# Fitting a nanobody to a nucleotidyltransferase surface

Acidic side chains are comfortable in water, and a binder that covers them has to offer something in return. That is the problem posed by this site on a nucleotidyltransferase family protein from an unclassified Oleiphilus. A cluster of aspartates shares the surface with polar loops and exposed hydrophobic side chains, each calling for different chemistry.

The target, possibly one domain of the full protein: MPVRPTFKGQPFGLSPDYVQVIAGIVYAVPSVEKAVIFGSRVKGNFHKGSDVDIALYGDLDYSTVSHIQYQLNEETKIPLFFDVVAYSLLENDALKEHIDRVGQLVPGQNS

The starting nanobody: DVQLQASGGGSVQAGGSLRLSCVASQNISRFDLLGWYRQVPGSQRERVALIFGDGTDYAGSVEGRFTISRDNAKNSIYLQMNNLKPEDSAVYYCRALYEGSYWGQGTQVTVSS

Every structure and effect on binding here is a model's computed guess, and none has been measured. Residues are numbered sequentially along each chain, not by an antibody scheme.

At the start, binder Arg95 forms salt bridges with target Asp51, Asp53 and Asp83. The binder's second complementarity-determining region (CDR2) lies against the stretch from target Leu90 to His98, while CDR3 reaches target Lys43 and Asn45. Each trial mutates the incumbent, the best design so far, and is compared with it.

## The edges of CDR1 and CDR2

What happens when binder Tyr58, which only grazes target Tyr62, changes to Phe?

Prediction: The design ranks about the same, and the incumbent stays. Phe58 makes the same glancing contact, suggesting that the hydroxyl contributes little.

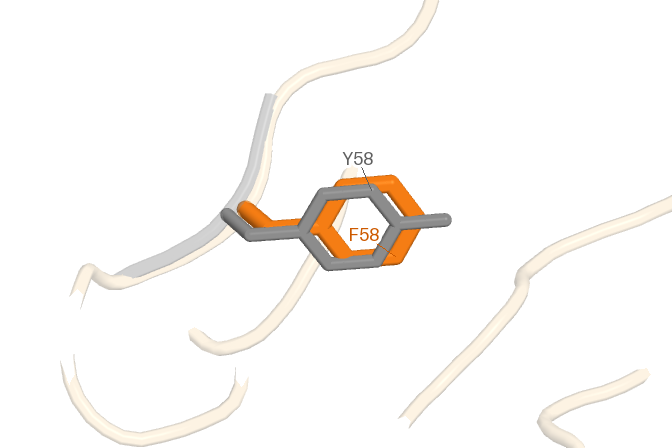
Tyr58 to Phe, with no target residue near enough to draw; close-ups show the old side chain in gray, the new in orange and target residues in blue. Dashes in these pictures mark polar contacts in a single prediction; the text counts only contacts that most of the models share.

What about Leu33 to Phe, at a CDR1 position with no consistent target contact?

Prediction: This design is predicted to bind better, so Phe33 is carried forward. The new ring has no consistent target contact either, leaving the gain unexplained by the interface.

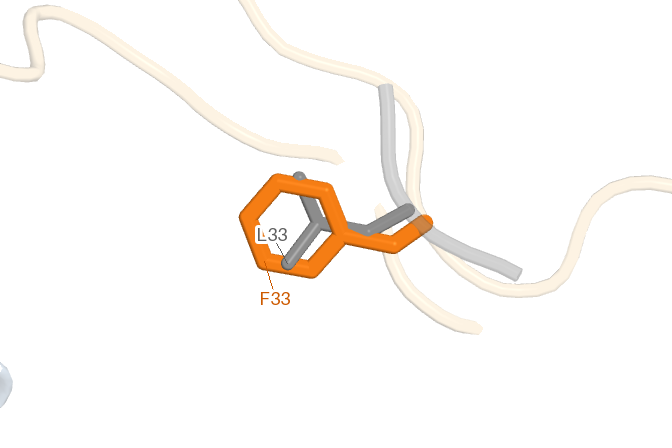
Leu33 to Phe, with no target residue close enough to show.

## CDR2 and CDR3 at the interface

How does the binder take Phe52 to Trp together with Tyr102 to Gln? Phe52 rests against target Ala94, Leu95 and His98, and its backbone hydrogen-bonds to target Asn92. Tyr102 has no stable contact.

Prediction: The pair ranks far worse, and the model cannot place the binder with confidence. Tryptophan may be too bulky here, but the two mutations cannot be judged separately.

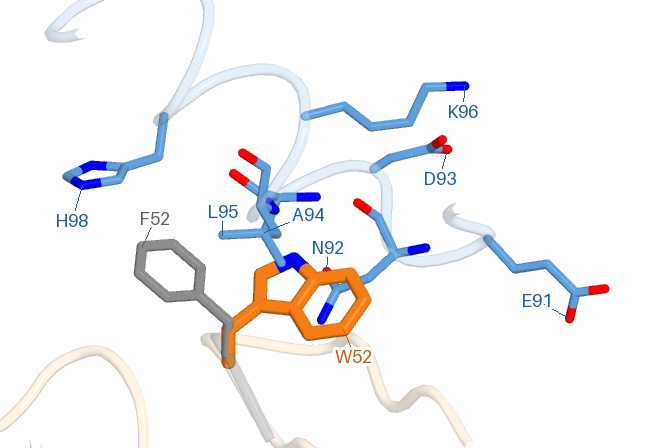
Phe52 to Trp, with the variant laid onto the earlier design's pose beside target residues Glu91 through Lys96 and His98.

What follows from Leu97 to Ser plus Gly100 to Asp? In the incumbent, binder Leu97 lies against target Gly39, and Gly100 brushes target Ser40 and Asn45.

Prediction: The design ranks better, and both mutations join the incumbent. Ser97 makes no lasting contact, while Asp100 hydrogen-bonds to target His47. Elsewhere, binder Arg47 regains a hydrogen bond to the backbone of target Val84. A carboxylate is a natural partner for histidine, though this trial cannot divide the credit.

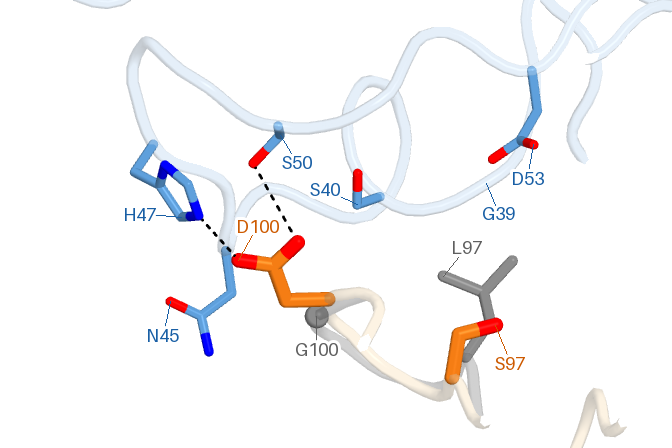
Leu97 to Ser and Gly100 to Asp, with target Gly39, Ser40, Asn45, His47, Ser50 and Asp53.

Binder Leu50 sits against target Leu95. What does Leu50 to Val do?

Prediction: The mutation is predicted to be harmful. Val50 no longer holds a contact with the target, probably because it is too short to reach Leu95.

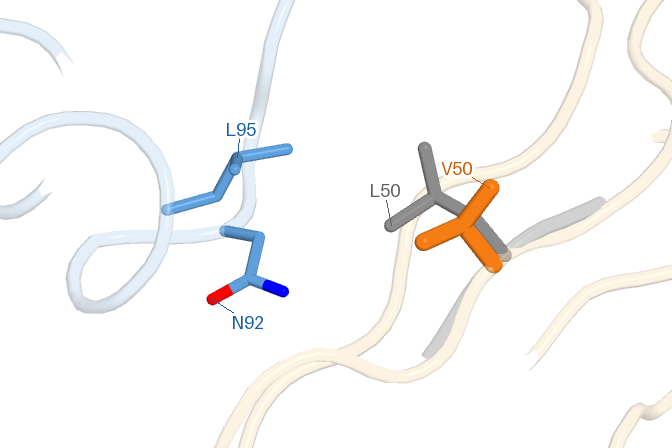
Leu50 to Val, near target Asn92 and Leu95.

How does Glu99 to Leu fare, given that the binder's glutamate both touches and hydrogen-bonds to target Asn45?

Prediction: By the model, this design is less likely to bind. Leu99 lies against target Lys43 and Asn45 but cannot make the hydrogen bond. Nonpolar contact seems a poor substitute on this polar loop.

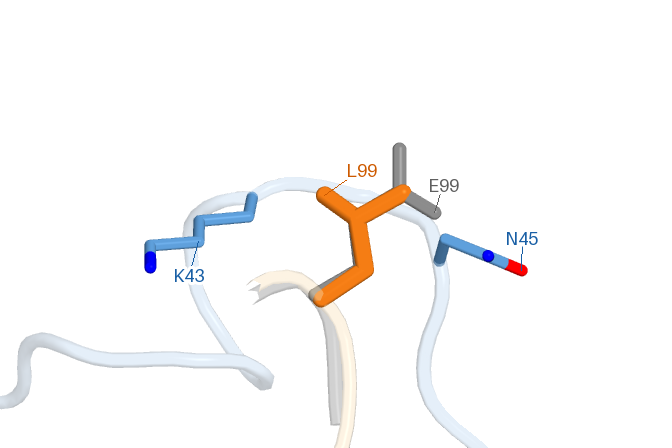
Glu99 to Leu, beside target Lys43 and Asn45.

What if binder Leu50, the partner of target Leu95, changes to Lys?

Prediction: The design ranks far worse, with no reliable binding arrangement. A likely cause is the charged amine, which is costly to bury against a leucine.

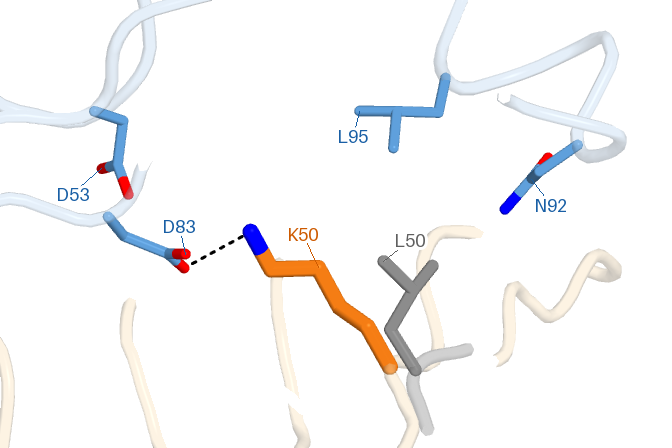
Leu50 to Lys, with target Asp53, Asp83, Asn92 and Leu95.

What does Glu99 to Asp do, shortening the binder side chain that hydrogen-bonds to target Asn45?

Prediction: It is predicted to be helpful, and Asp99 enters the incumbent. It touches and hydrogen-bonds to Asn45 just as glutamate does, so the contacts alone do not explain the gain. A shorter side chain may give up less freedom to make the same bond.

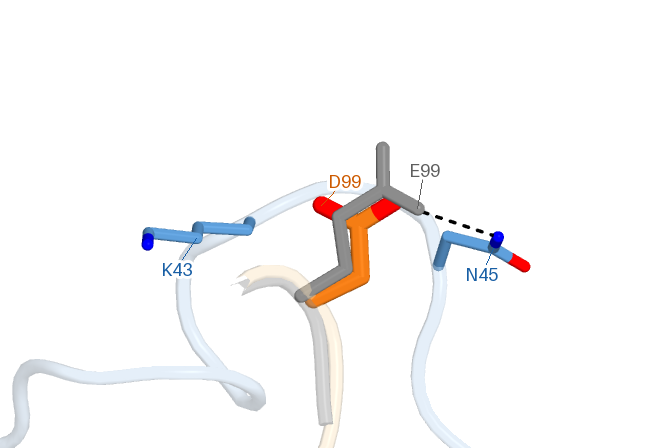
Glu99 to Asp, beside target Lys43 and Asn45.

## Around CDR2 and CDR1

Binder Thr56 skims target Glu91 and Asn92. What comes of Thr56 to Ala?

Prediction: The ranking is essentially unchanged, and Thr56 stays. Ala56 still skims Asn92. Binder Phe33 picks up contacts with target Phe38 and Leu95, while binder Leu50 loses Leu95, and these shifts may offset each other.

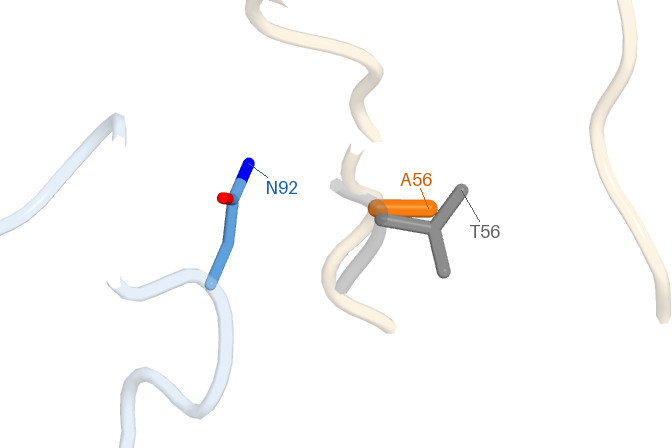
Thr56 to Ala, near target Asn92.

And Gly53 to Lys, where the binder's glycine makes only faint contact with target Ala94?

Prediction: The design is predicted to bind far worse, and the model settles on no trustworthy pose. There may be no room for a long, charged side chain, or the loop may need a backbone shape that favors glycine.

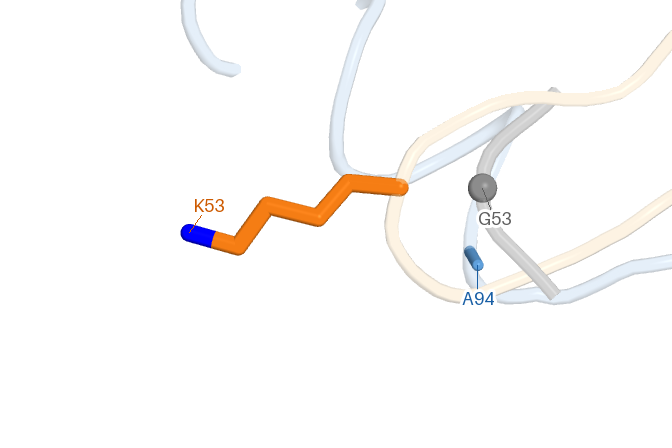
Gly53 to Lys, near target Ala94.

What is the effect of Phe52 to Ser, removing the binder ring that covers target Ala94, Leu95 and His98?

Prediction: It ranks worse. Ser52 keeps the backbone bond to target Asn92 and still meets Ala94 and Leu95, but not His98. Binder Asp32 and Phe33 find new contacts, while Leu50 loses its contact and Gln44 and Tyr98 lose hydrogen bonds to the target backbone. The ring may help seat the whole binder.

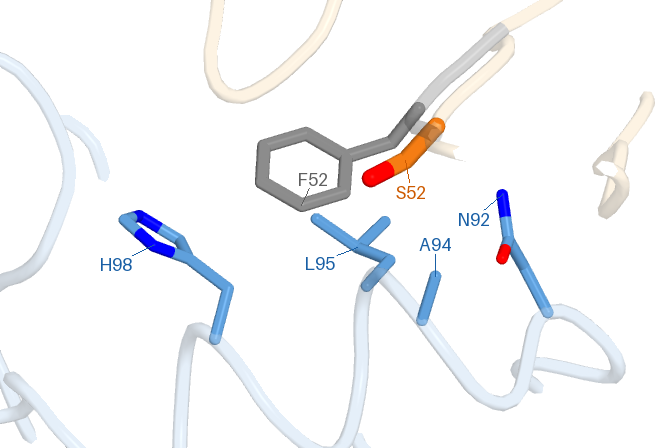
Phe52 to Ser, with target Asn92, Ala94, Leu95 and His98.

Binder Arg30 has no persistent contact with the target. How does Arg30 to Gly compare?

Prediction: The mutation is predicted to be harmless but no improvement, so the incumbent stands. Gly30 also makes no lasting contact, although binder Trp103 now leans on target Asp51. The arginine appears dispensable.

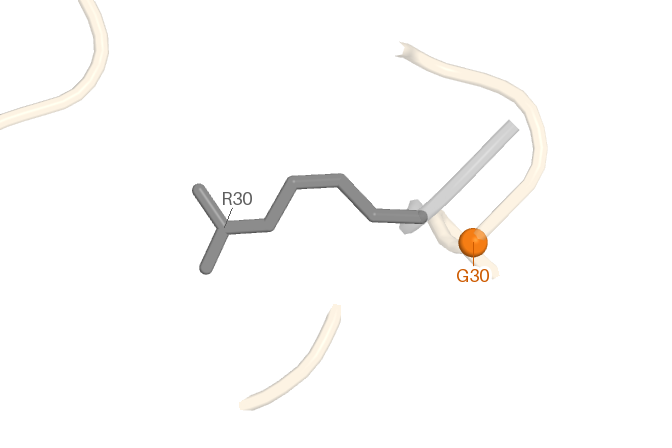
Arg30 to Gly, with no target residue within drawing range.

What do Leu50 to Phe and Tyr58 to Asp do together? Binder Leu50 meets target Leu95, and Tyr58 lightly touches target Tyr62.

Prediction: The combination is predicted to bind worse. Phe50 spreads over target Leu90, Asn92 and Leu95, while binder Asp57 stops resting on Leu90 and Asn92. Both Asp57 and the new Asp58 end up near the negative charge of target Glu91. Crowding, repulsion or both could be responsible.

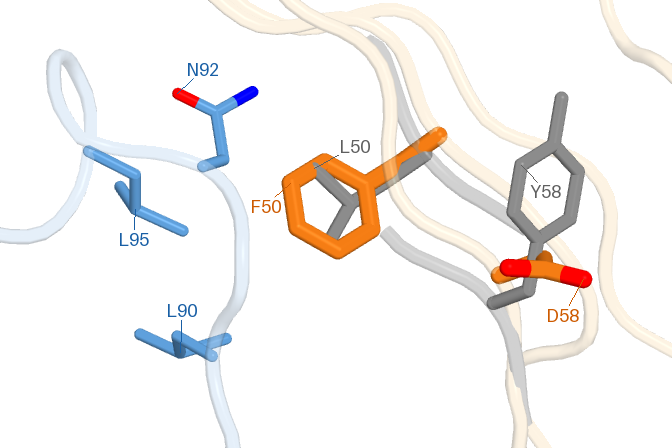
The Leu50 to Phe and Tyr58 to Asp variant, with target Leu90, Asn92 and Leu95.

Binder Asp57 nestles against target Leu90 and Asn92 and hydrogen-bonds to the backbone of Glu91 and Asn92. What happens with Asp57 to Trp?

Prediction: The model finds this design far less likely to bind and offers no convincing complex. A small carboxylate can accept hydrogen bonds from backbone amides. Tryptophan cannot do that job, and its bulk probably gets in the way.

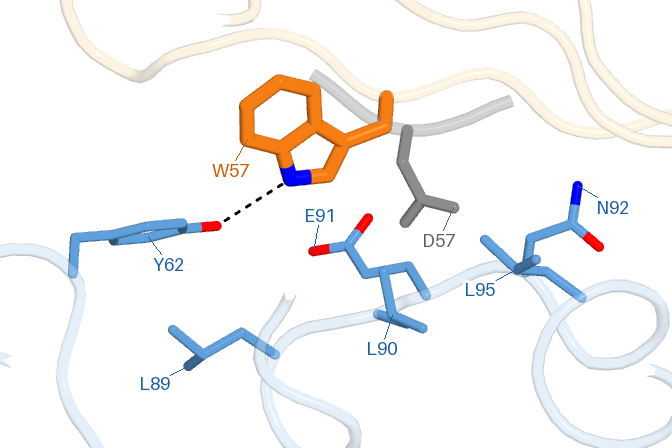
Asp57 to Trp, with target Tyr62, Leu89 through Asn92, and Leu95.

What about Phe52 to Gly, which removes the entire binder side chain facing target Ala94, Leu95 and His98?

Prediction: The design ranks far worse. Gly52 retains only the backbone bond to target Asn92. Binder Leu50 and Gln44 also lose contacts, and new ones from Asp32, Phe33 and Arg47 apparently do not compensate. The larger penalty than with serine fits a need to cover this patch, though a floppier loop could contribute.

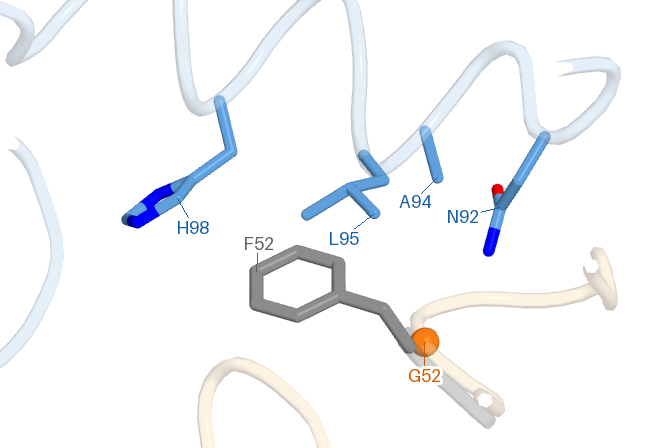
Phe52 to Gly, with target Asn92, Ala94, Leu95 and His98.

## CDR3 and the target helix opposite CDR2

In the current incumbent, binder Asp100 hydrogen-bonds to target His47 and Ser50. How does Asp100 to His fare?

Prediction: The change is predicted to be harmful. His100 rests against His47 without those hydrogen bonds, and binder Gln44 loses its bond to target Asn73. This suggests that the carboxylate is useful in its own right.

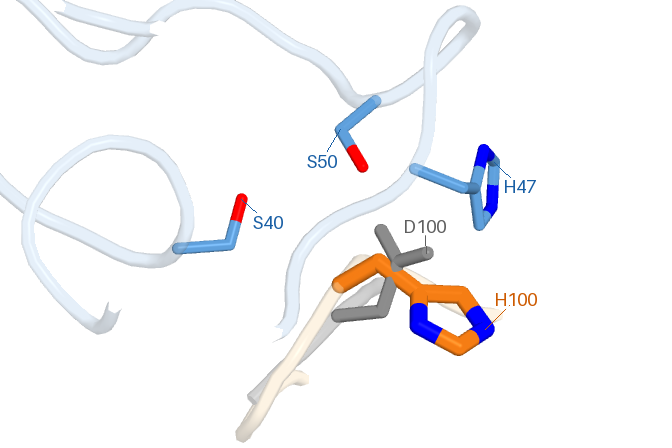
Asp100 to His, with target Ser40, His47 and Ser50.

Binder Tyr98 hydrogen-bonds to target Lys43 through its backbone. What does Tyr98 to Asn do?

Prediction: The design ranks worse. Asn98 makes the same backbone bond, so the contacts give no explanation. The ring might help shape CDR3.

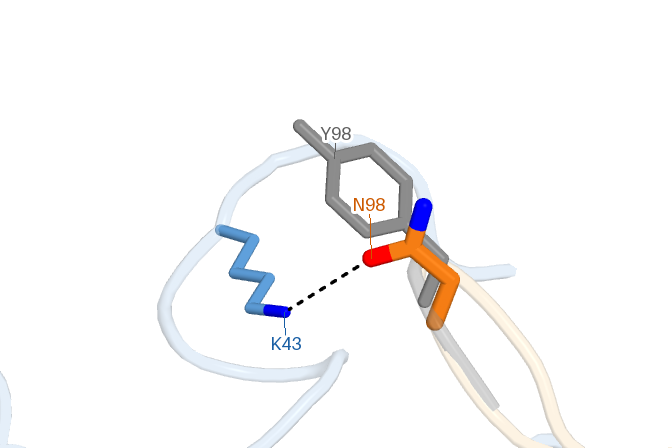
Tyr98 to Asn, near target Lys43.

What comes of Phe52 to Tyr, adding a hydroxyl to the binder ring beside target Ala94, Leu95 and His98?

Prediction: This variant is predicted to bind worse. Tyr52 keeps phenylalanine's contacts and adds a hydrogen bond to His98. That bond may not repay the cost of taking the hydroxyl out of water, or the extra bulk may strain the fit.

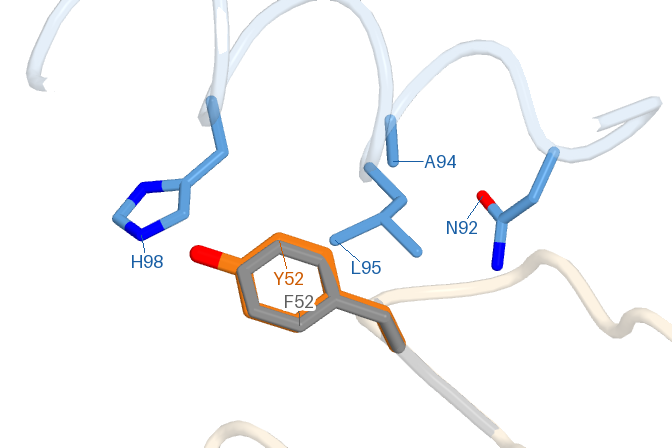
Phe52 to Tyr, with target Asn92, Ala94, Leu95 and His98.

## What this target wants

The best design carries Leu33 to Phe, Leu97 to Ser, Glu99 to Asp and Gly100 to Asp. It ranks far better than the start, and the model is confident in its interface.

Its sequence: DVQLQASGGGSVQAGGSLRLSCVASQNISRFDFLGWYRQVPGSQRERVALIFGDGTDYAGSVEGRFTISRDNAKNSIYLQMNNLKPEDSAVYYCRASYDDSYWGQGTQVTVSS

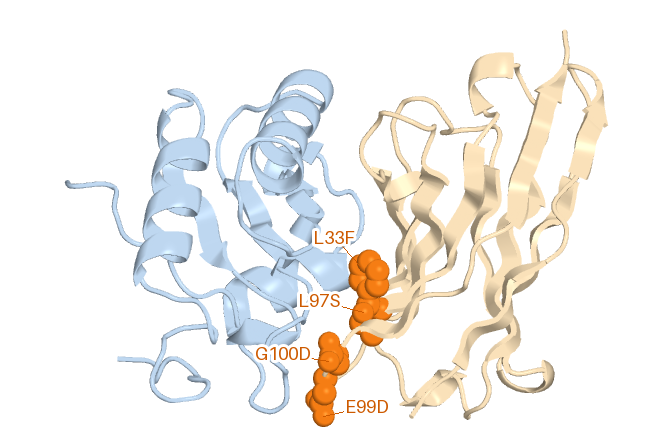
The final complex, with the target in pale blue, the binder in pale orange and side chains that differ from the start as orange spheres.

The modelled interface rests on a core that no trial mutates. Binder Arg95 and Arg47 supply positive charge to the aspartate cluster, with hydrogen bonds from Tyr37, Ser101 and Trp103. Binder Tyr37, Arg45 and Trp103 cover target Phe81, Gln44 grips the helix bearing target Gln69 and Asn73, and Asp32 pairs with target Lys43.

Around target Leu95, the predictions favor nonpolar side chains of the right size: binder Leu50 and Phe52 outrank every replacement tried. They also favor keeping binder Gly53, and Asp57 against the target's loop backbone. In CDR3, they favor short acids, with binder Asp99 at target Asn45 and Asp100 at target His47 and Ser50. Binder Phe33 and Tyr98 are preferred for reasons the contacts do not reveal, and Ser97 is tested only alongside Asp100. Binder positions 30, 56 and 58 tolerate the single mutations tried.

The predictions argue against shrinking binder positions 50 or 52, putting lysine at 50 or 53, placing bulk at 57, or giving up the carboxylates at 99 and 100. More acid near target Glu91 is also suspect, though it is tried only in a pair. As binder Tyr52 suggests, an extra hydrogen bond does not by itself improve predicted binding.